User: The target is a UpxY family transcription antiterminator from an Ignavibacteria bacterium.

Target sequence: MKAVDNVHWFVFYTKPRWEKKIHEKLILKGLESYLPLIKTWRQWSDRKKLVEEPLFKSYIFAHVNEKGRLAVLQTEGIVRCVSFNGKIAVVPDHQIEYVKRIVEFKQENLKVVEQIHKGTRVRVISGPLEGMEGYVEYVDEDKWIVFNVEAVNHSIRVKLSKDEVIKILDAESKVESKKFHYKNIL

Starting nanobody: QVQLVESGGGLVQAGDSLRLSCAASGRTSSIIVMAWFRQAPGKEREFVAAISWSQSFAYYADSVRGRFTISKDNAKNTVNLRMNSLKSEDTAIYYCAAKVRYGDGDIPTSGNYDYWGQGTQVTVSS

Co-folded model of the target and the binder:
């Protein structure tokens, strides 16, 4: 039987610096979309200016079914829907939720890296990111938690405050095989 | 079902400010976009402003950008439109609209909103 027309988070590559314009177009079409922005101070010749820039440049997320995905593709400025090995990439719901919480509560303490990270698995057990799972990284005396967004081949590194506690989820614990988030189309 | 009720309209002088509110009730957890539209006598309904529910991104028609501000209150399921520096051209019935999460069978290719309020009159006198 064919796959049900389910709603998923898809990733779209956009023309550079079109992300906000495209987000506006999608919203006006009634298509659920997400464009994570980060506030960055920019130095102009005579002053600083606070600007909002895409966290993932040239990417935008949309929460749509197949017909909605095609509608997004028909939107001016959309270049393509992200795929790997001929399969359309799907972003797990929790990754979108993680990004939303990170940009809301930790903007000053984050860095985006254009690579996927691995390491010791941890769970945040205190603070605004409580319950989130990722990988820990120590830089000097600071602890950082890393969250991957595989569909864009990026990771978000978030510096934790000294008061924020993590729980190590030992790499030697019993780990079940993790399925990729692709749909079977029959 | 979602119901939308606008309030805050009235008669004001050019240059004044006014705040419109839209209260959403019913199945509000499915809302993904709230918007304001307006319709002046003899004219087509036109977009004024929209806010994405999950991100609070605000978008504005060029004619109101810089003068109007859309905001939301998640706790009260309300959307507000603060209108500053009102002009006679802003005279219209203002409608609140909501788009809910796409479900089976819906075709999101037209940008149609699923639910509409009854409207509230704003009249700006010179």
């Amino acid at each position: 039987m064919k796959a049900v027309d389910n709603v998923h988070w898809f990733v779209f590559y956009t023309k550079p610096r079109w992300e906000k314009k495209i987000h506006e177009k999608l919203i006006l079409k009634g298509l659920e979309s997400y464009l994570p922005l980060i506030k960055t101070w920019r130095q102009w010749s005579d002053r600083k200016k606070l600007v909002e820039e895409p966290l993932f440049k040239s990417y935008i997320f949309a929460h749509v079914n197949e017909k909605g995905r095609l509608a997004v593709l028909q939107t001016e400025g959309i270049v393509r829907c992200v795929s790997f090995n001929g399969k359309i990439a799907v972003v797990p719901d929790h990754q979108i939720e993680y990004v939303k919480r990170i940009v809301e509560f930790k903007q000053e303490n984050l860095k985006v890296v254009e690579q996927i990270h691995k390491g010791t698995r941890v769970r945040v057990i205190s603070g605004p990111l409580e319950g989130m799972e990722g990988y820990v990284e120590y830089v000097d005396e600071d602890k950082w938690i890393v969250f991957n967004v595989e569909a864009v081949n990026h990771s978000i590194r978030v510096k934790l405050s000294k008061d924020e506690v993590i729980k190590i989820l030992d790499a030697e614990s019993k780990v079940e095989s993790k399925k990729f988030h692709y749909k079977n189309i029959l | 079902q979602v119901q939308l009720v606008e309030s805050g309209g009235g008669l004001v002088q050019a240059g004044d400010s006014l705040r419109l509110s839209c209260a959403a009730s019913g199945r509000t957890s499915s809302i993904i976009v709230m918007a304001w539209f307006r319709q002046a006598p003899g004219k087509e309904r036109e977009f004024v402003a929209a806010i994405s529910w999950s991100q609070s991104f605000a978008y504005y028609a060029d004619s109101v950008r810089g003068r109007f501000t859309i905001s939301k209150d998640n706790a009260k399921n309300t959307v507000n439109l603060r209108m500053n520096s009102l002009k006679s051209e802003d005279t219209a019935i203002y409608y609140c609209a909501a788009k809910v999460r796409y479900g089976d069978g819906d075709i999101p290719t037209s940008g149609n909103y699923d639910y509409w309020g009854q409207g509230t009159q704003v009249t700006v006198s010179s």

Reply: Every structure and binding effect discussed here is computed rather than measured.

User: Numbering each chain sequentially, what do S54G and Y59R do together in the nanobody's CDR2?

Reply: This mutant is predicted to bind worse, so the start remains the reference, the design to beat. Neither has a reliable placement on the target, so contacts cannot explain the difference.

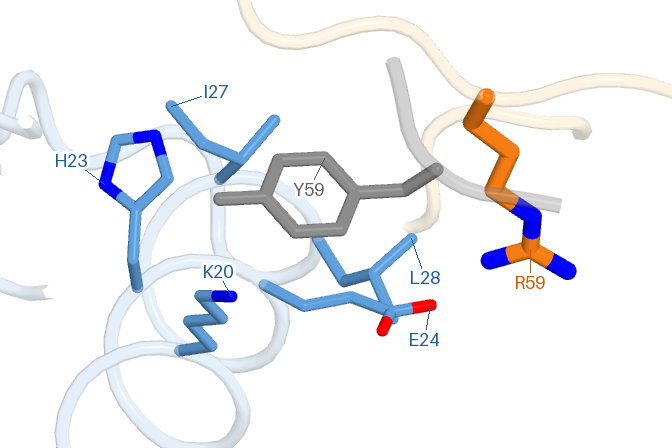
Y59R near target H23, E24, I27 and L28, with the old side chain gray, the new one orange and target residues blue. In every panel, a dashed line is a polar contact in that particular model; the discussion ignores those that don't recur across predictions.

User: What about F57I, also in CDR2?

Reply: It is expected to enhance affinity and becomes the reference. The nanobody now settles into a defined position, with I57 against target H23 and L37. The smaller, branched side chain may fit there more easily than a ring, though there are no trustworthy F57 contacts to compare.

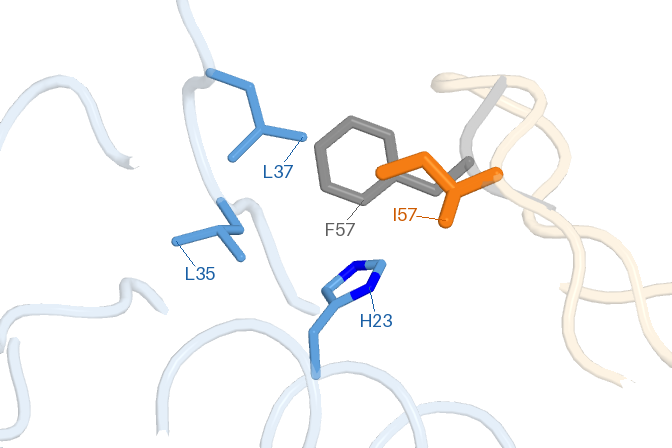
F57I beside target H23, L35 and L37.

User: How does D104Y in CDR3 fare?

Reply: The calculation strongly disfavors it. D104 has no consistent partner on the target, yet replacing this small acid with a bulky aromatic leaves the binding mode uncertain. The contacts do not say why; aspartate might support the loop's shape.

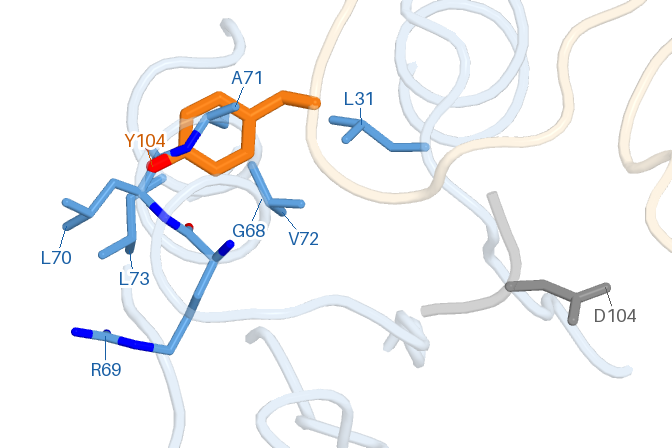
D104Y overlaid on the reference's pose, near target L31 and G68 through L73.

User: And Y59S in CDR2?

Reply: That edit is predicted to be harmful. Y59 lies against target H23 and E24, hydrogen bonding to the histidine and the glutamate's backbone. Serine touches target E24 and L28 but makes neither bond, probably because it is too short. Binder I57 picks up target I27, apparently without making up the loss.

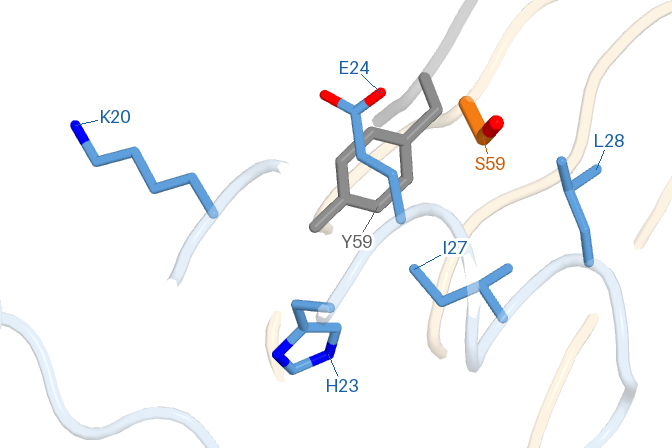
Y59S among target H23, E24, I27 and L28.

User: What happens with I32F in CDR1 plus P108L in CDR3?

Reply: The pair is predicted to bind far better, and both edits join F57I in the reference. Binder F32 keeps isoleucine's contacts with target G30, L31 and E32 and also reaches I27. P108 only grazes target N65 and K67, whereas L108 rests on target L28.

The nanobody also shifts. Its Q55 meets target H23 and its Y59 meets I27 and L28, while its V33 and S52 leave I27 and its F47 leaves L28. Better coverage of these hydrophobic helix residues is a plausible cause, but this mutant cannot divide the credit between the edits.

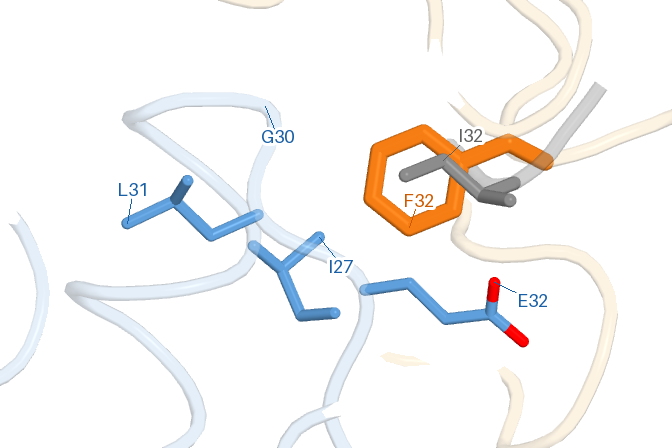
I32F with target I27, G30, L31 and E32.

User: What does L108N do?

Reply: It is expected to reduce affinity sharply. Leucine sits against target L28, while the similarly sized but polar asparagine leaves no dependable pose. This suggests that the spot suits a nonpolar side chain.

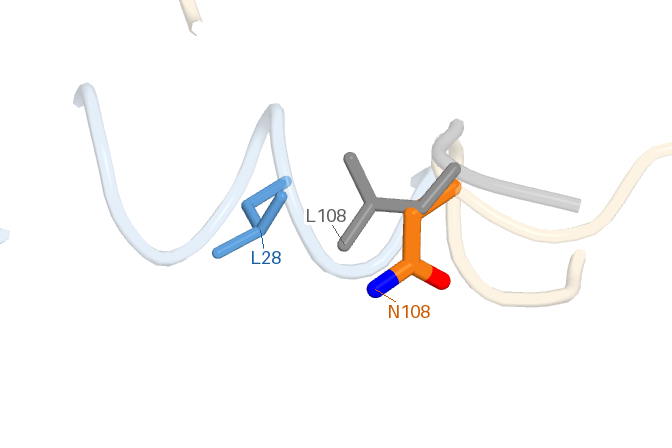
L108N next to target L28.

User: How about Y59H with the CDR3 edit G105Y?

Reply: This combination is disfavored by the calculation. H59 retains the hydrogen bond to the target's E24 backbone and the contacts with I27 and L28, but no longer nestles against E24. Y105, like glycine, only skims target K29 and G30, and now brushes K67 too. Binder S52 and I57 gain target I27, while binder Y102 loses its hydrogen bond to target H63. Either edit could be responsible.

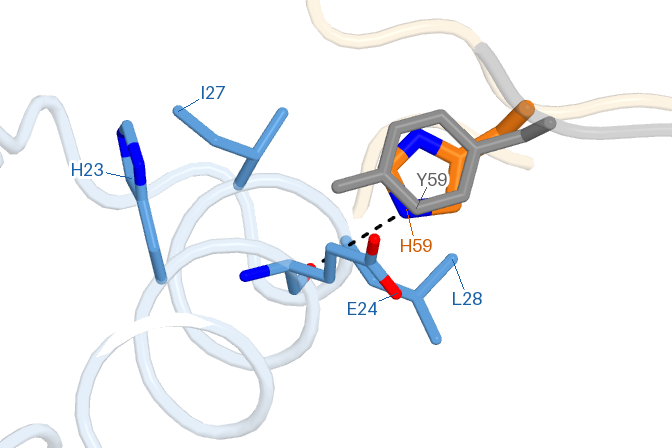
Y59H facing target H23, E24, I27 and L28.

User: What if F32I restores the original CDR1 residue?

Reply: Predicted binding is far worse. The ring spans target I27, G30, L31 and E32, and with isoleucine the complex is no longer well defined. This isolates F32 as important when L108 is present, perhaps because its broad face bridges the target's helix and the adjoining loop.

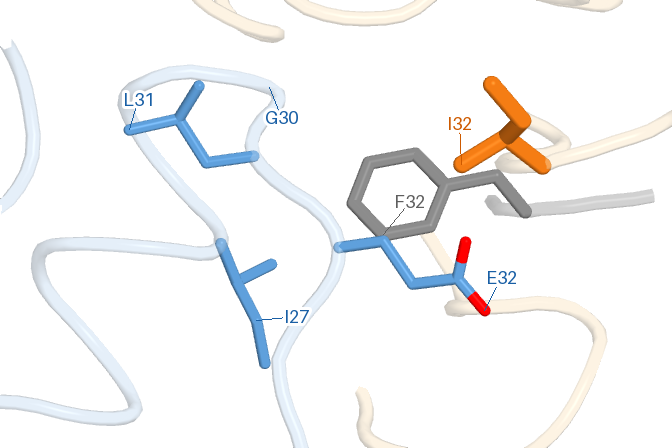
F32I alongside target I27, G30, L31 and E32.

User: And Q55L in CDR2?

Reply: It is predicted to be very harmful. Q55 contacts target H23 and Y34 and hydrogen bonds to H23 and the L35 backbone. Leucine keeps only a contact with H23. Its side chain cannot form hydrogen bonds, which likely explains the cost.

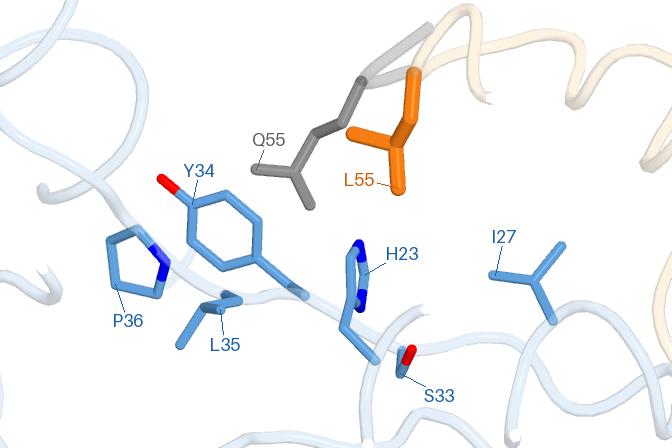
Q55L near target H23, Y34 and L35.

User: What comes of I57A in CDR2 with I107A in CDR3?

Reply: Together they are expected to reduce affinity greatly. A57 still touches target H23. A107 keeps the backbone-to-backbone hydrogen bond with target L28 but loses isoleucine's packing there. Binder F32 and Y59 also let go of target I27, and Y59 loses its bond to the E24 backbone. Trimming these side chains seems to loosen the wider interface, though their separate shares are unknown.

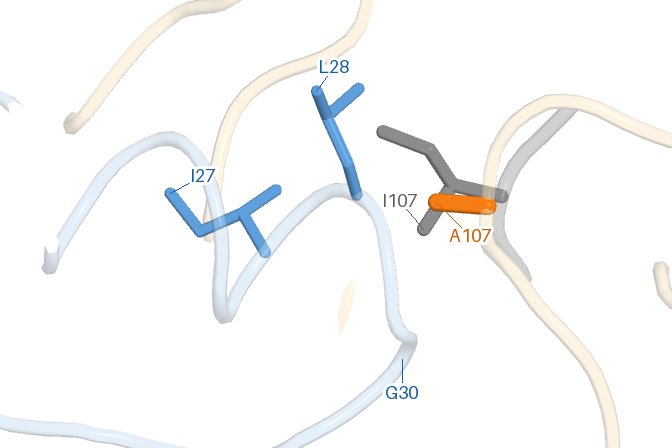
I107A by target I27, L28 and G30.

User: How does F32R combined with Y59S compare?

Reply: The mutant is predicted to bind worse. The charged R32 finds no lasting contact in place of the ring's, and S59 holds only target L28, giving up E24 and I27. Binder R101 loses its salt bridge to target E32, and binder Y102 loses its contact with target V7 and its bond to H63. New contacts, from binder S52 and I57 to target I27 and from Y102 to target G30, may cushion the loss.

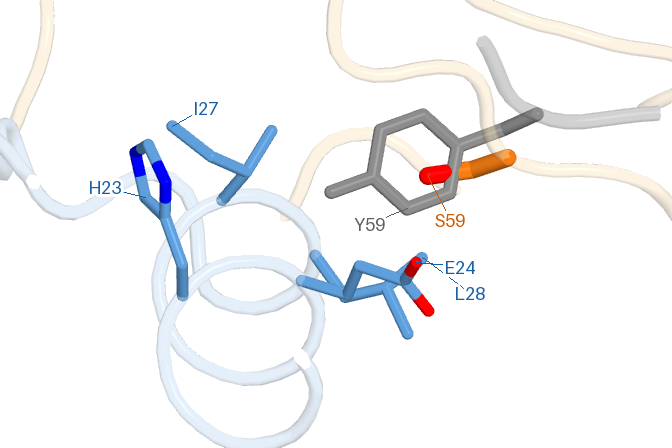
Y59S with target H23, E24, I27 and L28.

User: And F32T with K99R in CDR3?

Reply: These are heavily disfavored by the calculation, and no credible pose remains. In the reference, K99 merely brushes target G30, while F32 covers target I27 and G30 through E32. Losing the ring is the likelier cause given F32I, but K99R is not tested alone.

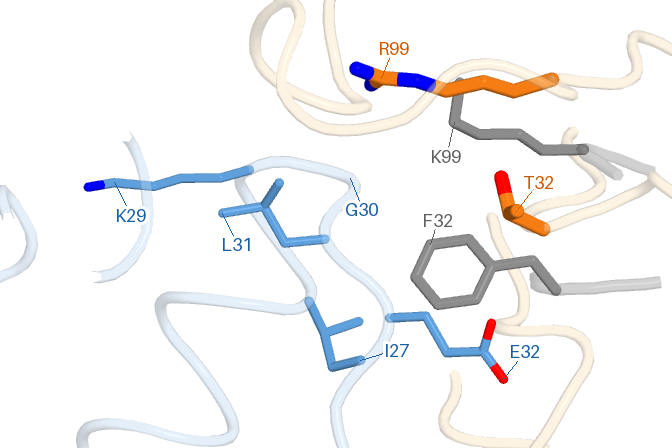
F32T and K99R near target I27 and K29 through E32.

User: What about R101Y and Y102P in CDR3?

Reply: The pair is predicted to be harmless but no improvement, so the reference stays. R101's salt bridge with target E32 disappears, and Y101 finds no stable partner. Y102 lies against target V4, V7 and H63 and hydrogen bonds to H63, whereas P102 touches target E32. A new backbone hydrogen bond between binder G103 and target G30 may help offset these losses.

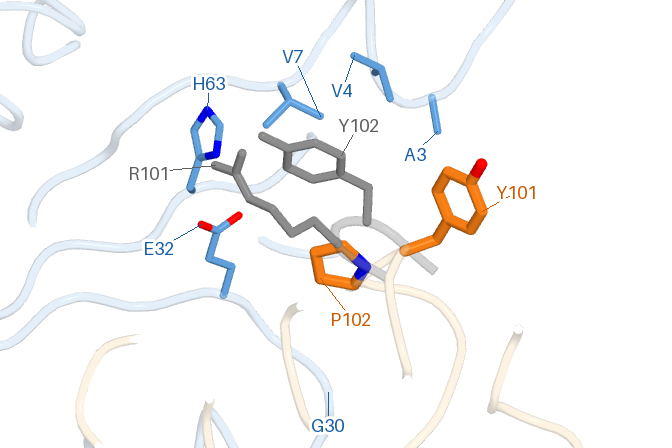
R101Y and Y102P with target V4, V7, G30, E32 and H63.

User: What is the effect of F32A?

Reply: It is expected to reduce affinity by a large margin. Alanine's methyl group keeps none of the ring's contacts, and the nanobody moves. Its Y59 loses target I27 and the E24 backbone bond, and its R101 loses the salt bridge. Binder Y102 gains target L31 and E32, and binder G103 bonds to the target's G30 backbone, but this appears to be poor compensation.

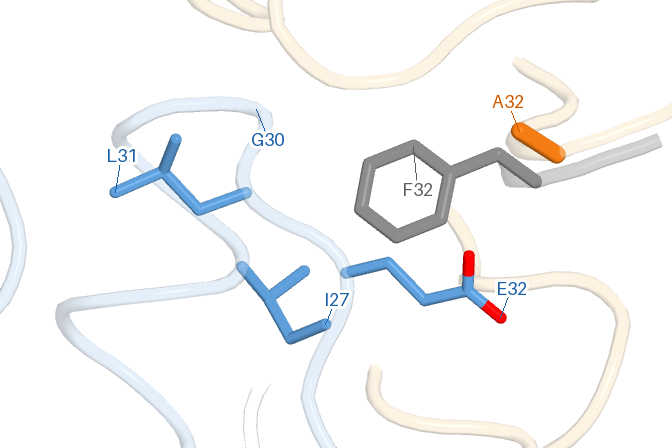
F32A beside target I27, G30, L31 and E32.

User: And D106F in CDR3?

Reply: This edit is predicted to be harmful. D106 lies against target K29, whereas phenylalanine contacts target L28. Binder R101 and I107 gain packing with target E32 and I27 respectively, and binder G105 gains a backbone bond to K29, but the bond from binder Y102 to target H63 breaks. These mixed changes give no clear explanation; an acid may simply suit the neighboring lysine better.

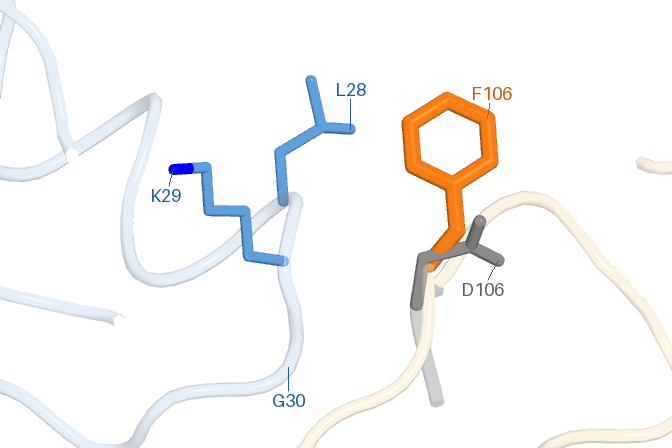
D106F near target L28, K29 and G30.

User: Which design is best overall?

Reply: The reference carrying I32F, F57I and P108L is predicted to bind far better than the start, with a confidently modelled interface.

Its sequence: QVQLVESGGGLVQAGDSLRLSCAASGRTSSIFVMAWFRQAPGKEREFVAAISWSQSIAYYADSVRGRFTISKDNAKNTVNLRMNSLKSEDTAIYYCAAKVRYGDGDILTSGNYDYWGQGTQVTVSS

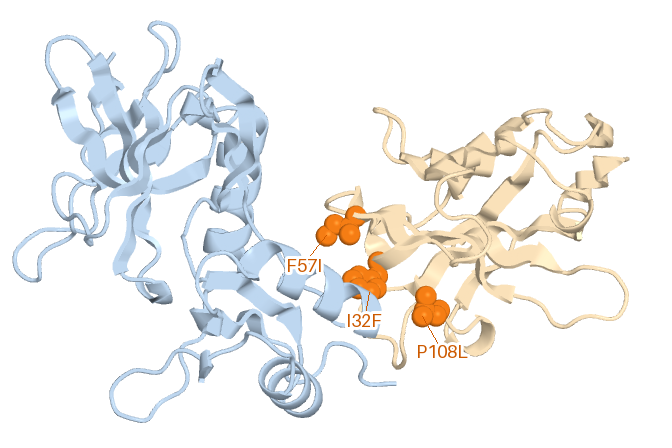
The final complex, with the target pale blue, the binder pale orange and side chains that differ from the start as orange spheres.

User: What does this target want from a binder?

Reply: The predictions favor hydrophobic cover for the target's helix around I27 and L28: phenylalanine at binder position 32, leucine at 108 and probably isoleucine at 107, with isoleucine at 57 against target H23. They also favor side chains that both pack and hydrogen bond: binder Q55 for target H23 and the L35 backbone, and binder Y59 for the target's E24 backbone.

Binder R101 and Y102 appear replaceable, at least jointly by tyrosine and proline. The calculations argue against removing the ring at binder 32, shortening 59, making 55 nonpolar or 108 polar, trimming 57 and 107 together, or putting aromatics in place of D104 or D106.